# Minibinder design against a rod shape-determining protein

The binder covers a surface of the target where nonpolar side chains from helices, strands and loops lie between charged loop residues. The target is a rod shape-determining protein from an uncultured Oscillibacter sp., possibly a single domain of it. All structures and binding effects described here are computed, not measured.

Target sequence: MVQRVRPGMRDAFYEGGRPLLEEWSRTFAPAEITVRCLKTGKQVREKSLVAAQIRAEDGMMERCLAAGEAARAYEDVSGAVVFSPLREGQVACYGGARFLFKALLRQMGPLLPKPLVCVRVQDRTTQVEEIAMTDALLQAGARKVLLYRGSLSGALDRVAERKELRNAVVVHIEPGM

Starting binder, 68 residues: MKEYDSKLKYRKVEIELKDGTKVVFYIYVLENKDGTIEFPKNFIAFTKKGLIGVDKEDVKSIKLLDEE

The predicted pose of the binder on its target:
């Protein structure tokens, strides 16, 4: 039996009544994430992908192995799964999202002091998903996280008095963000 | 919840899909200070047969299995 999962798609597999997951993995077009430092203009773009090692006896994710395009090297590795930790611009796998964001912030180079990280959320984003996003970014190296709706400039106007803009980074998650 | 005394945790769940299928895996949840558990709208679960992306719209019920 062949099982595949496509990021951003709603899939399930079943014994005996198994829907074939034709759209996943073989034709993956994972979302992209762009991170931009507002002060320097430096920008990093990466695929929303991670590779993770999965514990065979219970399916617990043991550790992440690679982030971004580099994760594709694990597509045929036994015991590893390649997937996007984000679905519809929201955290679908907390451990994977934390790992991916950490890799992206490290690619930006030294961000000292730790950055204010700004991420746009949709009106439909639930509190669970907001907290998961915030915590994943804090654990990835953010000093603070600004989740905003509407324009970034409007959200930053509320923050300008706190001098947090000196080291601000904006994360864009595509598609849908 | 007004205070962020909530914790993100991976919990073992049994999920019943609307077609009657039941599967067991780990997903992240938010455990609130008042003891309530909140589930994400979309999540990825790992099974012996592969990775599954699950949308809450396909879920009939979710049952926590690791309440100790």
């Amino acid at each position: 039996m062949v099982q595949r999962v496509r990021p951003g798609m709603r899939d399930a597999f079943y014994e005996g009544g198994r829907p074939l997951l034709e759209e996943w993995s073989r034709t993956f077009a994972p979302a992209e994430i762009t991170v931009r430092c507002l002060k320097t203009g430096k920008q990093v773009r990466e695929k929303s992908l991670v590779a993770a090692q999965i514990r065979a006896e219970d399916g617990m994710m043991e550790r992440c192995l690679a982030a971004g395009e580099a994760a594709r090297a694990y597509e045929d590795v036994s015991g590893a799964v390649v997937f996007s930790p984000l679905r519809e611009g929201q955290v679908a796998c907390y451990g994977g999202a934390r790992f991916l964001f950490k890799a992206l912030l490290r690619q930006m180079g030294p961000l000292l002091p730790k950055p204010l990280v700004c991420v746009r959320v949709q009106d439909r984003t639930t509190q669970v998903e907001e907290i998961a996003m915030t915590d994943a970014l804090l654990q990835a190296g953010a000093r603070k996280v600004l989740l905003y709706r509407g324009s970034l400039s409007g959200a930053l106007d509320r923050v300008a008095e706190r001098k947090e803009l000196r080291n601000a980074v904006v994360v864009h998650i595509e598609p849908g963000m | 919840m007004k205070e962020y005394d909530s914790k993100l945790k991976y919990r073992k769940v049994e999920i019943e899909l609307k077609d009657g299928t039941k599967v067991v895996f780990y997903i992240y949840v938010l455990e609130n200070k008042d003891g309530t558990i909140e589930f994400p709208k979309n999540f990825i679960a790992f099974t012996k047969k592969g990775l599954i992306g699950v949308d809450k719209e396909d879920v009939k019920s979710i049952k926590l299995l690791d309440e100790e």

Mutations always refer to the binder. Each design is built from and compared with the reference, the best design so far, which is initially the starting binder.

## 1. Y4F, L8Y, Y28Q

Loop residues Y4 and L8 both touch target I131, and L8 also reaches Y94, A132 and D135. Y28, on strand 2, lies against target V91, A92, Y94 and A132 and hydrogen-bonds to the V91 backbone. The mutations are expected to reduce affinity sharply, and no reliable pose emerges. Putting polar glutamine on a nonpolar patch is one possible cause.

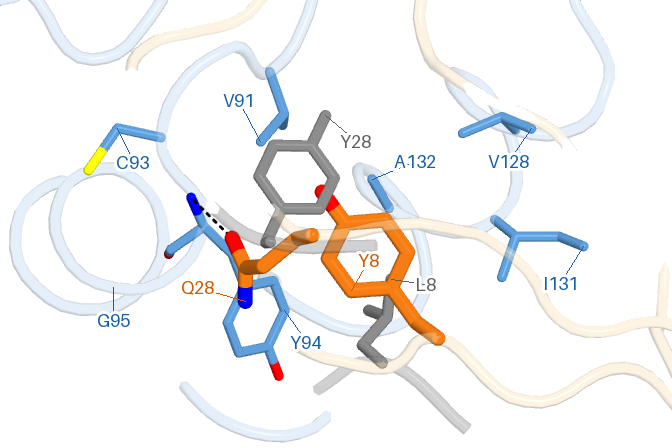
Y28Q and L8Y near target V91, Y94, I131 and A132, with old side chains gray, new ones orange and target residues blue, as in the other close-ups. Throughout, dashed lines are the polar contacts of just the one model drawn; the text follows the consensus of the predictions, so the two can differ.

## 2. Y28V, L51V, G53P

Y28 changes along with two strand 5 residues: L51, which rests on target V81 and F83, and G53, which grazes M9 and R87. Predicted affinity decreases. In a shifted pose, V51 keeps both partners and P53 meets target F28 and R87, but V28 retains only target Y94. Valine is probably too short to replace the ring.

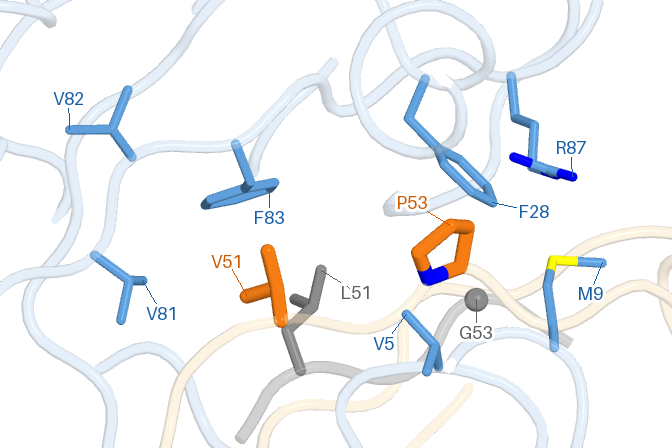
L51V and G53P near target F28, V81, F83 and R87.

## 3. L8F, D55G, E57Q

L8 sits against the target's I131 helix, D55 on strand 5 lies near the like-charged target E88, and loop residue E57 has no stable contact. This combination is predicted to strengthen binding and becomes the reference. The binder shifts, F8 rests on target I131 and A132, and G55 and Q57 make no lasting contact. Relief of repulsion may contribute, since the acid near target E88 is gone and binder K41 moves away from target R124.

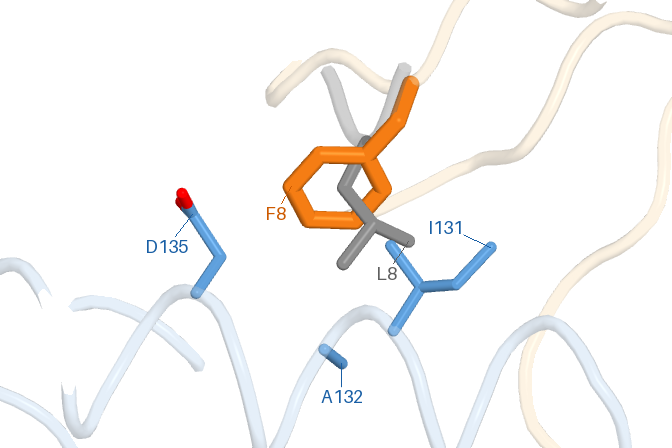
L8F beside target I131, A132 and D135, with the old binder laid onto the new pose.

## 4. N42A, K49L, I52Q

N42, on strand 4, leans on target R87, and I52, on strand 5, on target Y14. Loop residue K49 has no persistent partner. The change is computed to be unfavorable. A42 still touches target R87 and L49 finds no partner, while Q52 only brushes target R18. Losing isoleucine's nonpolar contact may account for the result.

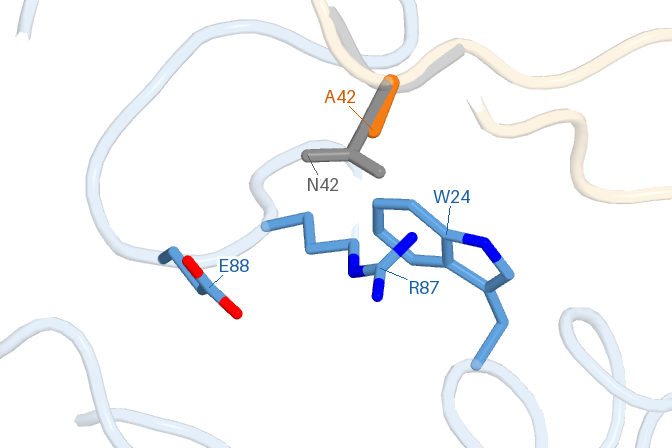
N42A near target W24, R87 and E88.

## 5. V24I, G53P, G55K

V24, on strand 2, skims target M60, G53 skims target L21, and G55 has no steady partner. Predicted affinity increases, and this design is carried forward. I24 and K55 add no direct contacts, but P53 settles against target F13 and E23. As the pose moves, binder L51 gains a backbone hydrogen bond to target A12 and binder I44 reaches target R87. Proline may help by offering a rigid, nonpolar ring, though it is not tested alone.

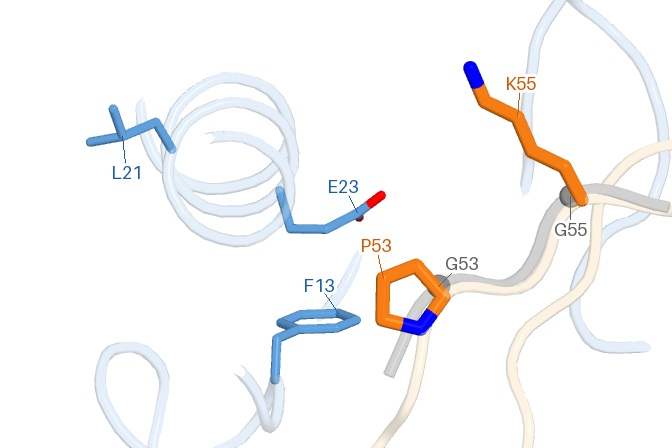
G53P and G55K with target F13, L21 and E23.

## 6. F39Y, K49G, L51V

Loop residue F39 grazes target V128, and K49 now lies on target Y14. L51 touches target A12, F13, V81 and F83, with backbone hydrogen bonds to A12 and Y14. The set is expected to enhance affinity and becomes the new reference.

Y39 and G49 hardly touch the target, and V51 keeps only target V81 and F83, so the local contacts do not explain the gain. The benefit may come from the accompanying shift, which seats binder F8 against target Y94, V128 and I131. L51V and G53P are now both retained, which points to Y28V as the likely problem in design 2.

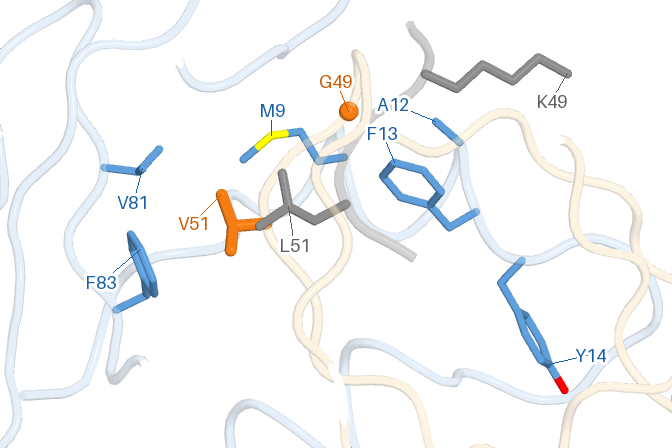
L51V and K49G near target M9, A12, Y14, V81 and F83.

## 7. Y10V, D19F, Y26L

Y10, on strand 1, covers target M60 and M61 and hydrogen-bonds to the M61 backbone. Y26, on strand 2, touches target D58 and M60 and hydrogen-bonds to R55 and D58. Loop residue D19 grazes target R18. The mutations are predicted to weaken binding. V10 and L26 keep some packing, and F19 has no stable partner. Neither aliphatic side chain can replace a tyrosine's hydrogen bonds, a plausible reason for the loss.

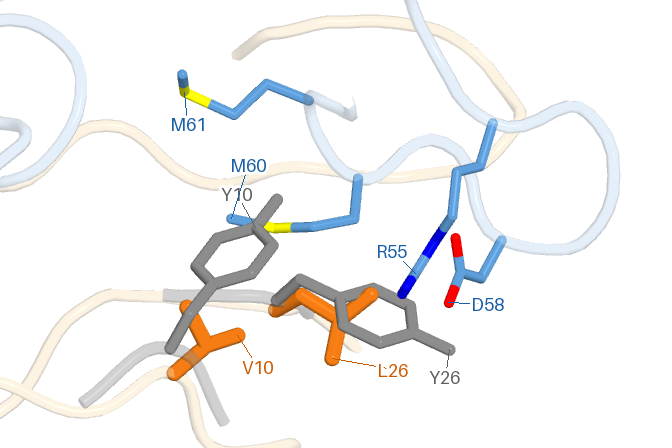
Y26L and Y10V with target R55, D58, M60 and M61.

## 8. K7P, L30P, P40R

Loop residue K7 brushes target D135 and Q139, L30 on strand 2 contacts target V128 and I131, and loop residue P40 rests on target E129. Predicted affinity falls steeply, with no dependable pose. Proline lacks a backbone NH and may disrupt strand 2, while replacing P40 could loosen its loop.

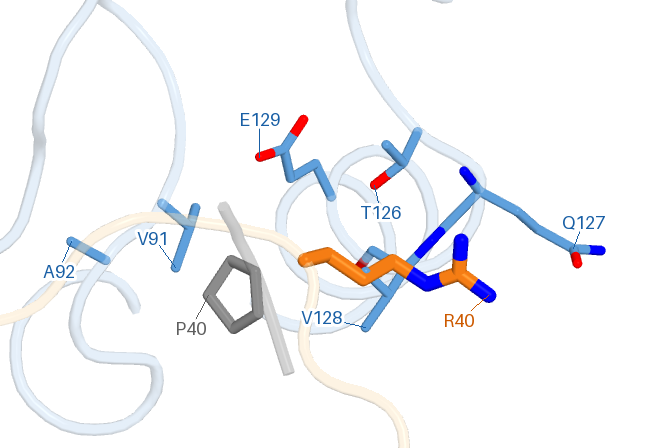
P40R near target T126, V128 and E129, with the variant laid onto the reference pose.

## 9. Y28V, K41R, F46I

Y28 now lies on target M61, C93, Y94 and G95. Loop residue K41 touches target T126 and hydrogen-bonds with R124 and E129, despite sharing R124's charge. F46, on strand 4, covers target M61, F83 and C93. The design is computed to be strongly unfavorable. R41 gains a salt bridge to target E129, but V28 and I46 both lose target M61 and C93, and binder F8 loses much of its packing. Two smaller side chains probably leave the center underfilled.

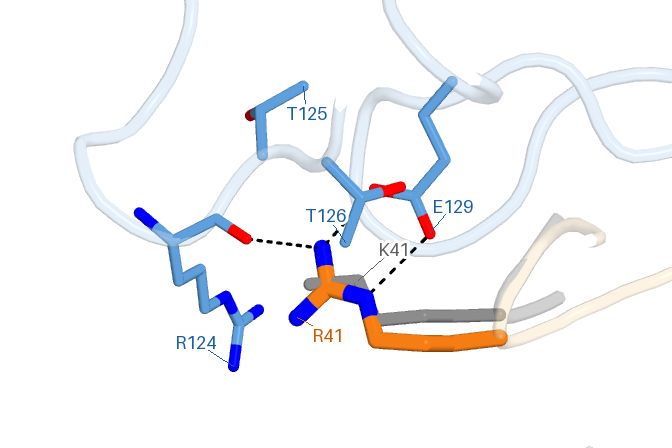
K41R beside target R124, T126 and E129.

## 10. P40K, N42D, F46I

P40 contacts target E129, N42 touches target R87 and hydrogen-bonds to E88, and F46 covers the patch around target F83. These mutations are predicted to be very harmful, and the binder cannot be placed reliably. Aspartate could repel target E88, adding to the possible cost of losing the proline and the aromatic ring.

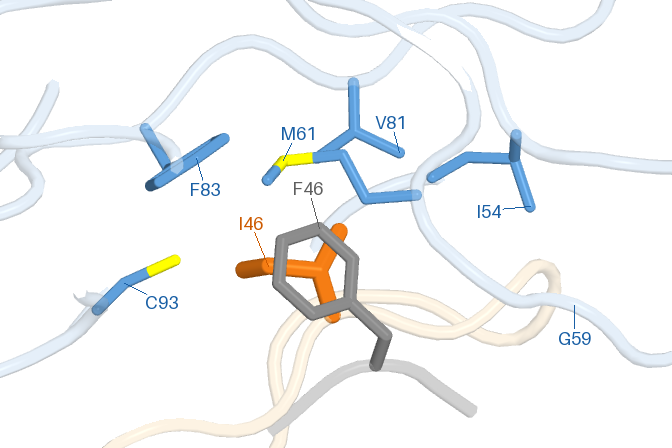
F46I near target M61, F83 and C93.

## 11. Y28F, L30R, F46W

Y28 and F46 share target M61 and C93, while L30 lies on target V128 and I131. Predicted affinity decreases greatly. W46 reaches more of the target, adding I54, M60 and V81, but F28 moves over to target V128, I131 and A132, and R30 keeps only I131. The larger ring may displace the binder, and a charged residue probably suits this nonpolar helix face poorly.

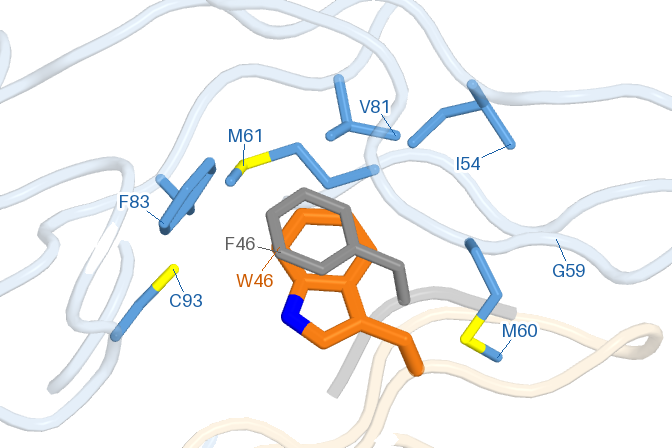
W46 from the F46W mutation among target I54, M60, M61, V81, F83 and C93.

## 12. F8W, Y28G, G49K

F8 contacts target Y94, V128, I131 and A132, Y28 lies on the stretch around target Y94, and G49 skims target M9. The set is expected to reduce affinity substantially. W8 loses target I131, and neither G28 nor K49 holds a contact. Binder Y10 and Y26 also lose hydrogen bonds. Removing the whole side chain at 28 likely leaves a gap that unsettles its neighbors.

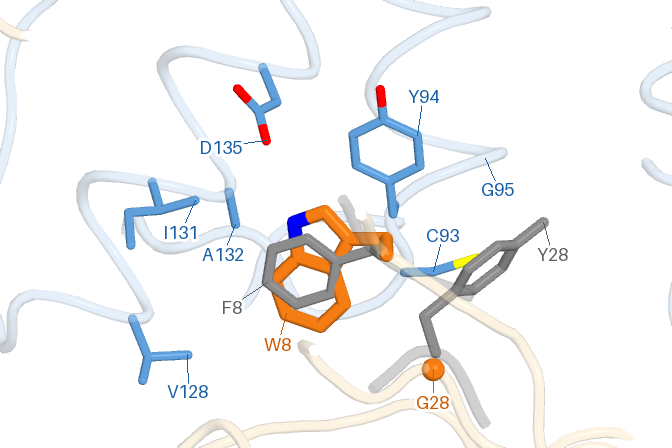
F8W and Y28G near target C93, Y94, V128, I131 and A132.

## 13. N42R, G49W, G50W

N42 hydrogen-bonds to target E88, while G49 and G50, at the entry to strand 5, graze target M9. Binding is predicted to weaken markedly. R42 forms a salt bridge with target E88, and the tryptophans reach target V5, R6 and R10. However, the pose shifts and binder Y26 loses its hydrogen bonds to target R55 and D58. Bulky rings in place of glycines may distort the turn.

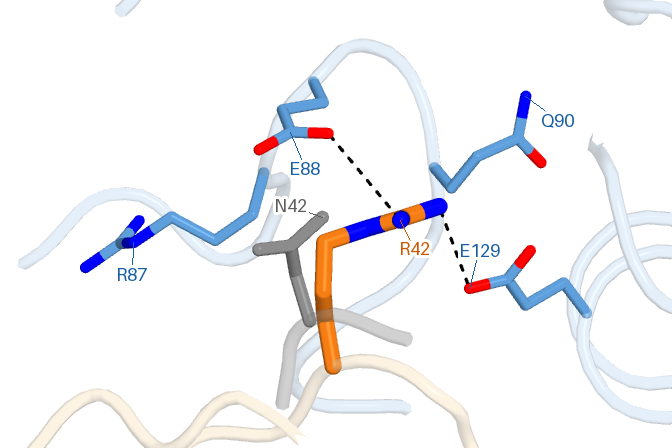
N42R near target R87 and E88.

## 14. K2Y, I44R, P53F

K2, near the N terminus, has no stable contact. I44, on strand 4, sits on target F83, A92 and C93 and shares a backbone hydrogen bond with A92, while P53 touches target R87. The result is computed to be highly unfavorable, with no trustworthy pose. Burying arginine in a nonpolar site is a likely cause, although P53F may contribute.

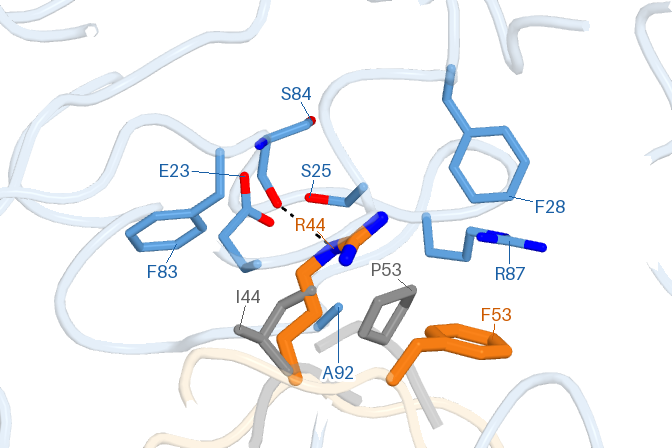
I44R and P53F near target F28, F83, R87 and A92.

## 15. F8L, Y28V, Q57E

F8 and Y28 both touch target Y94, and Q57 has no steady partner. Predicted affinity drops sharply. L8 exchanges target V128 for D135, V28 keeps only target Y94, and E57 makes no lasting contact. Binder Y10 also leaves target M60 and M61. The two rings may jointly hold the binder in position.

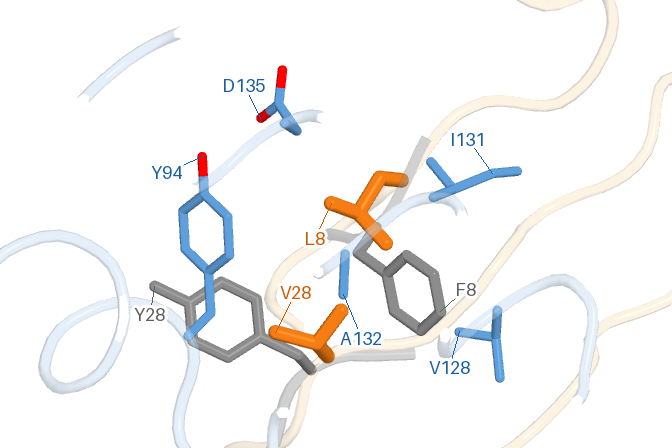
F8L and Y28V near target Y94, V128, I131 and D135, with the old binder laid onto the new pose.

## 16. Y28V, K41R, T47H

Y28 contacts the target's C93 to G95 stretch, K41 lies between target R124 and E129, and T47, on strand 4, brushes target D58 and G59. The combination is predicted to be harmful. R41 again forms a salt bridge with target E129, V28 touches only target Y94, and H47 has no stable partner. The loss is milder than in design 9, which has F46I instead of T47H, suggesting that F46 is worth keeping.

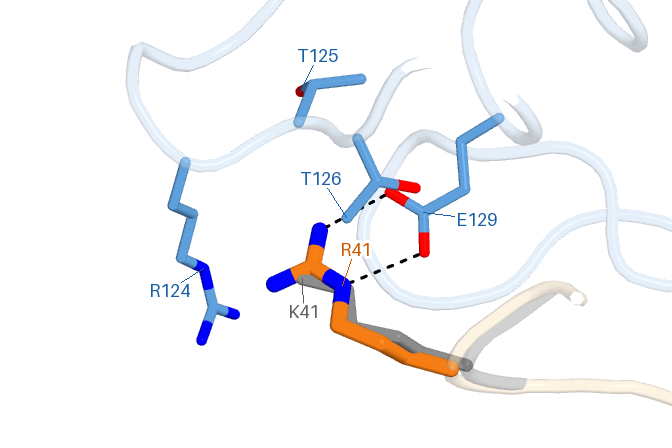
K41R with target R124, T126 and E129.

## 17. F8H, D19S, E38D

F8 rests on the target's I131 helix, D19 grazes target R18, and E38, on strand 3, touches target V128. A large decrease in affinity is predicted. D38 keeps its contact, but H8 and S19 have none, and binder Y10 slides from target M60 and M61 to Y94. Histidine is probably too polar for this site.

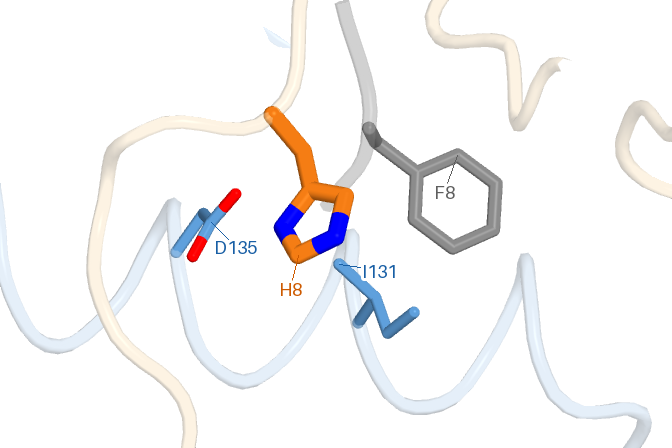
F8H near target I131 and D135, with the old binder laid onto the new pose.

## 18. M1Y, K2A, F8T

M1 and K2 have no persistent contacts, whereas F8 spans target Y94, V128, I131 and A132. The mutations are expected to reduce affinity. Y1 and A2 remain unengaged, T8 reaches only target I131, and binder Y10 slides as in design 17. Threonine's small size is the likeliest explanation.

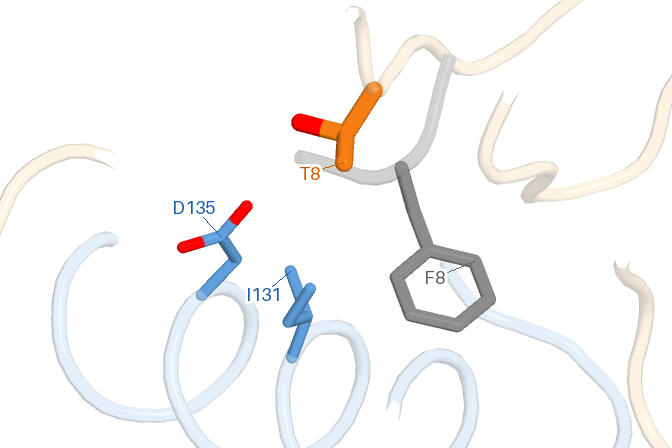
F8T near target I131 and D135, with the old binder laid onto the new pose.

## The final design

Design 6 is the best overall, with a confidently modelled interface and much higher predicted affinity than the starting binder. It carries L8F, V24I, F39Y, K49G, L51V, G53P, D55K and E57Q.

Final sequence: MKEYDSKFKYRKVEIELKDGTKVIFYIYVLENKDGTIEYPKNFIAFTKGGVIPVKKQDVKSIKLLDEE

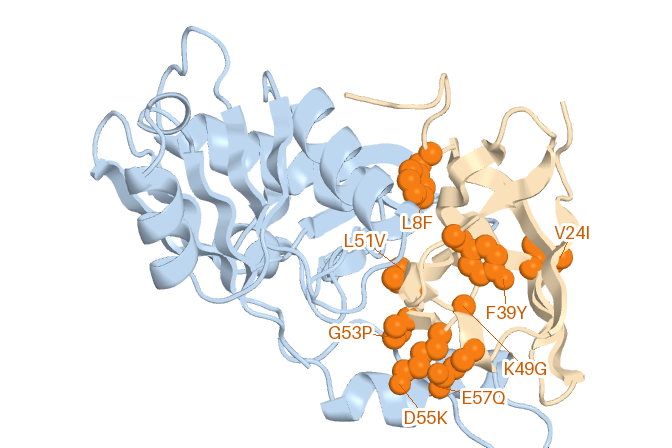
The final complex, with the target pale blue, the binder pale orange and side chains that differ from the start as orange spheres.

## What the predictions favor

Because mutations come in groups, preferences at single positions are inferences. The predictions favor an aromatic and aliphatic center: binder F8 and L30 on the helix bearing target V128 and I131, Y28 against target M61 and C93 to G95, and I44, F46 and V51 around target F83. Every design that replaces Y28 fares worse, and none that replaces F8 improves on it.

At the rim, they favor tyrosines at binder positions 10 and 26, hydrogen-bonding to target M61, R55 and D58. Binder P40 and K41 beside target E129, neutral N42 beside E88, glycines at 49 and 50, proline at 53 and a non-acidic residue at 55 complete the preferred pattern.

They disfavor charged or polar residues on the nonpolar patches, smaller side chains in place of the central rings, proline in strand 2 and tryptophan at the positions tried. Added salt bridges do not rescue predicted affinity in designs that lose central packing or rim hydrogen bonds.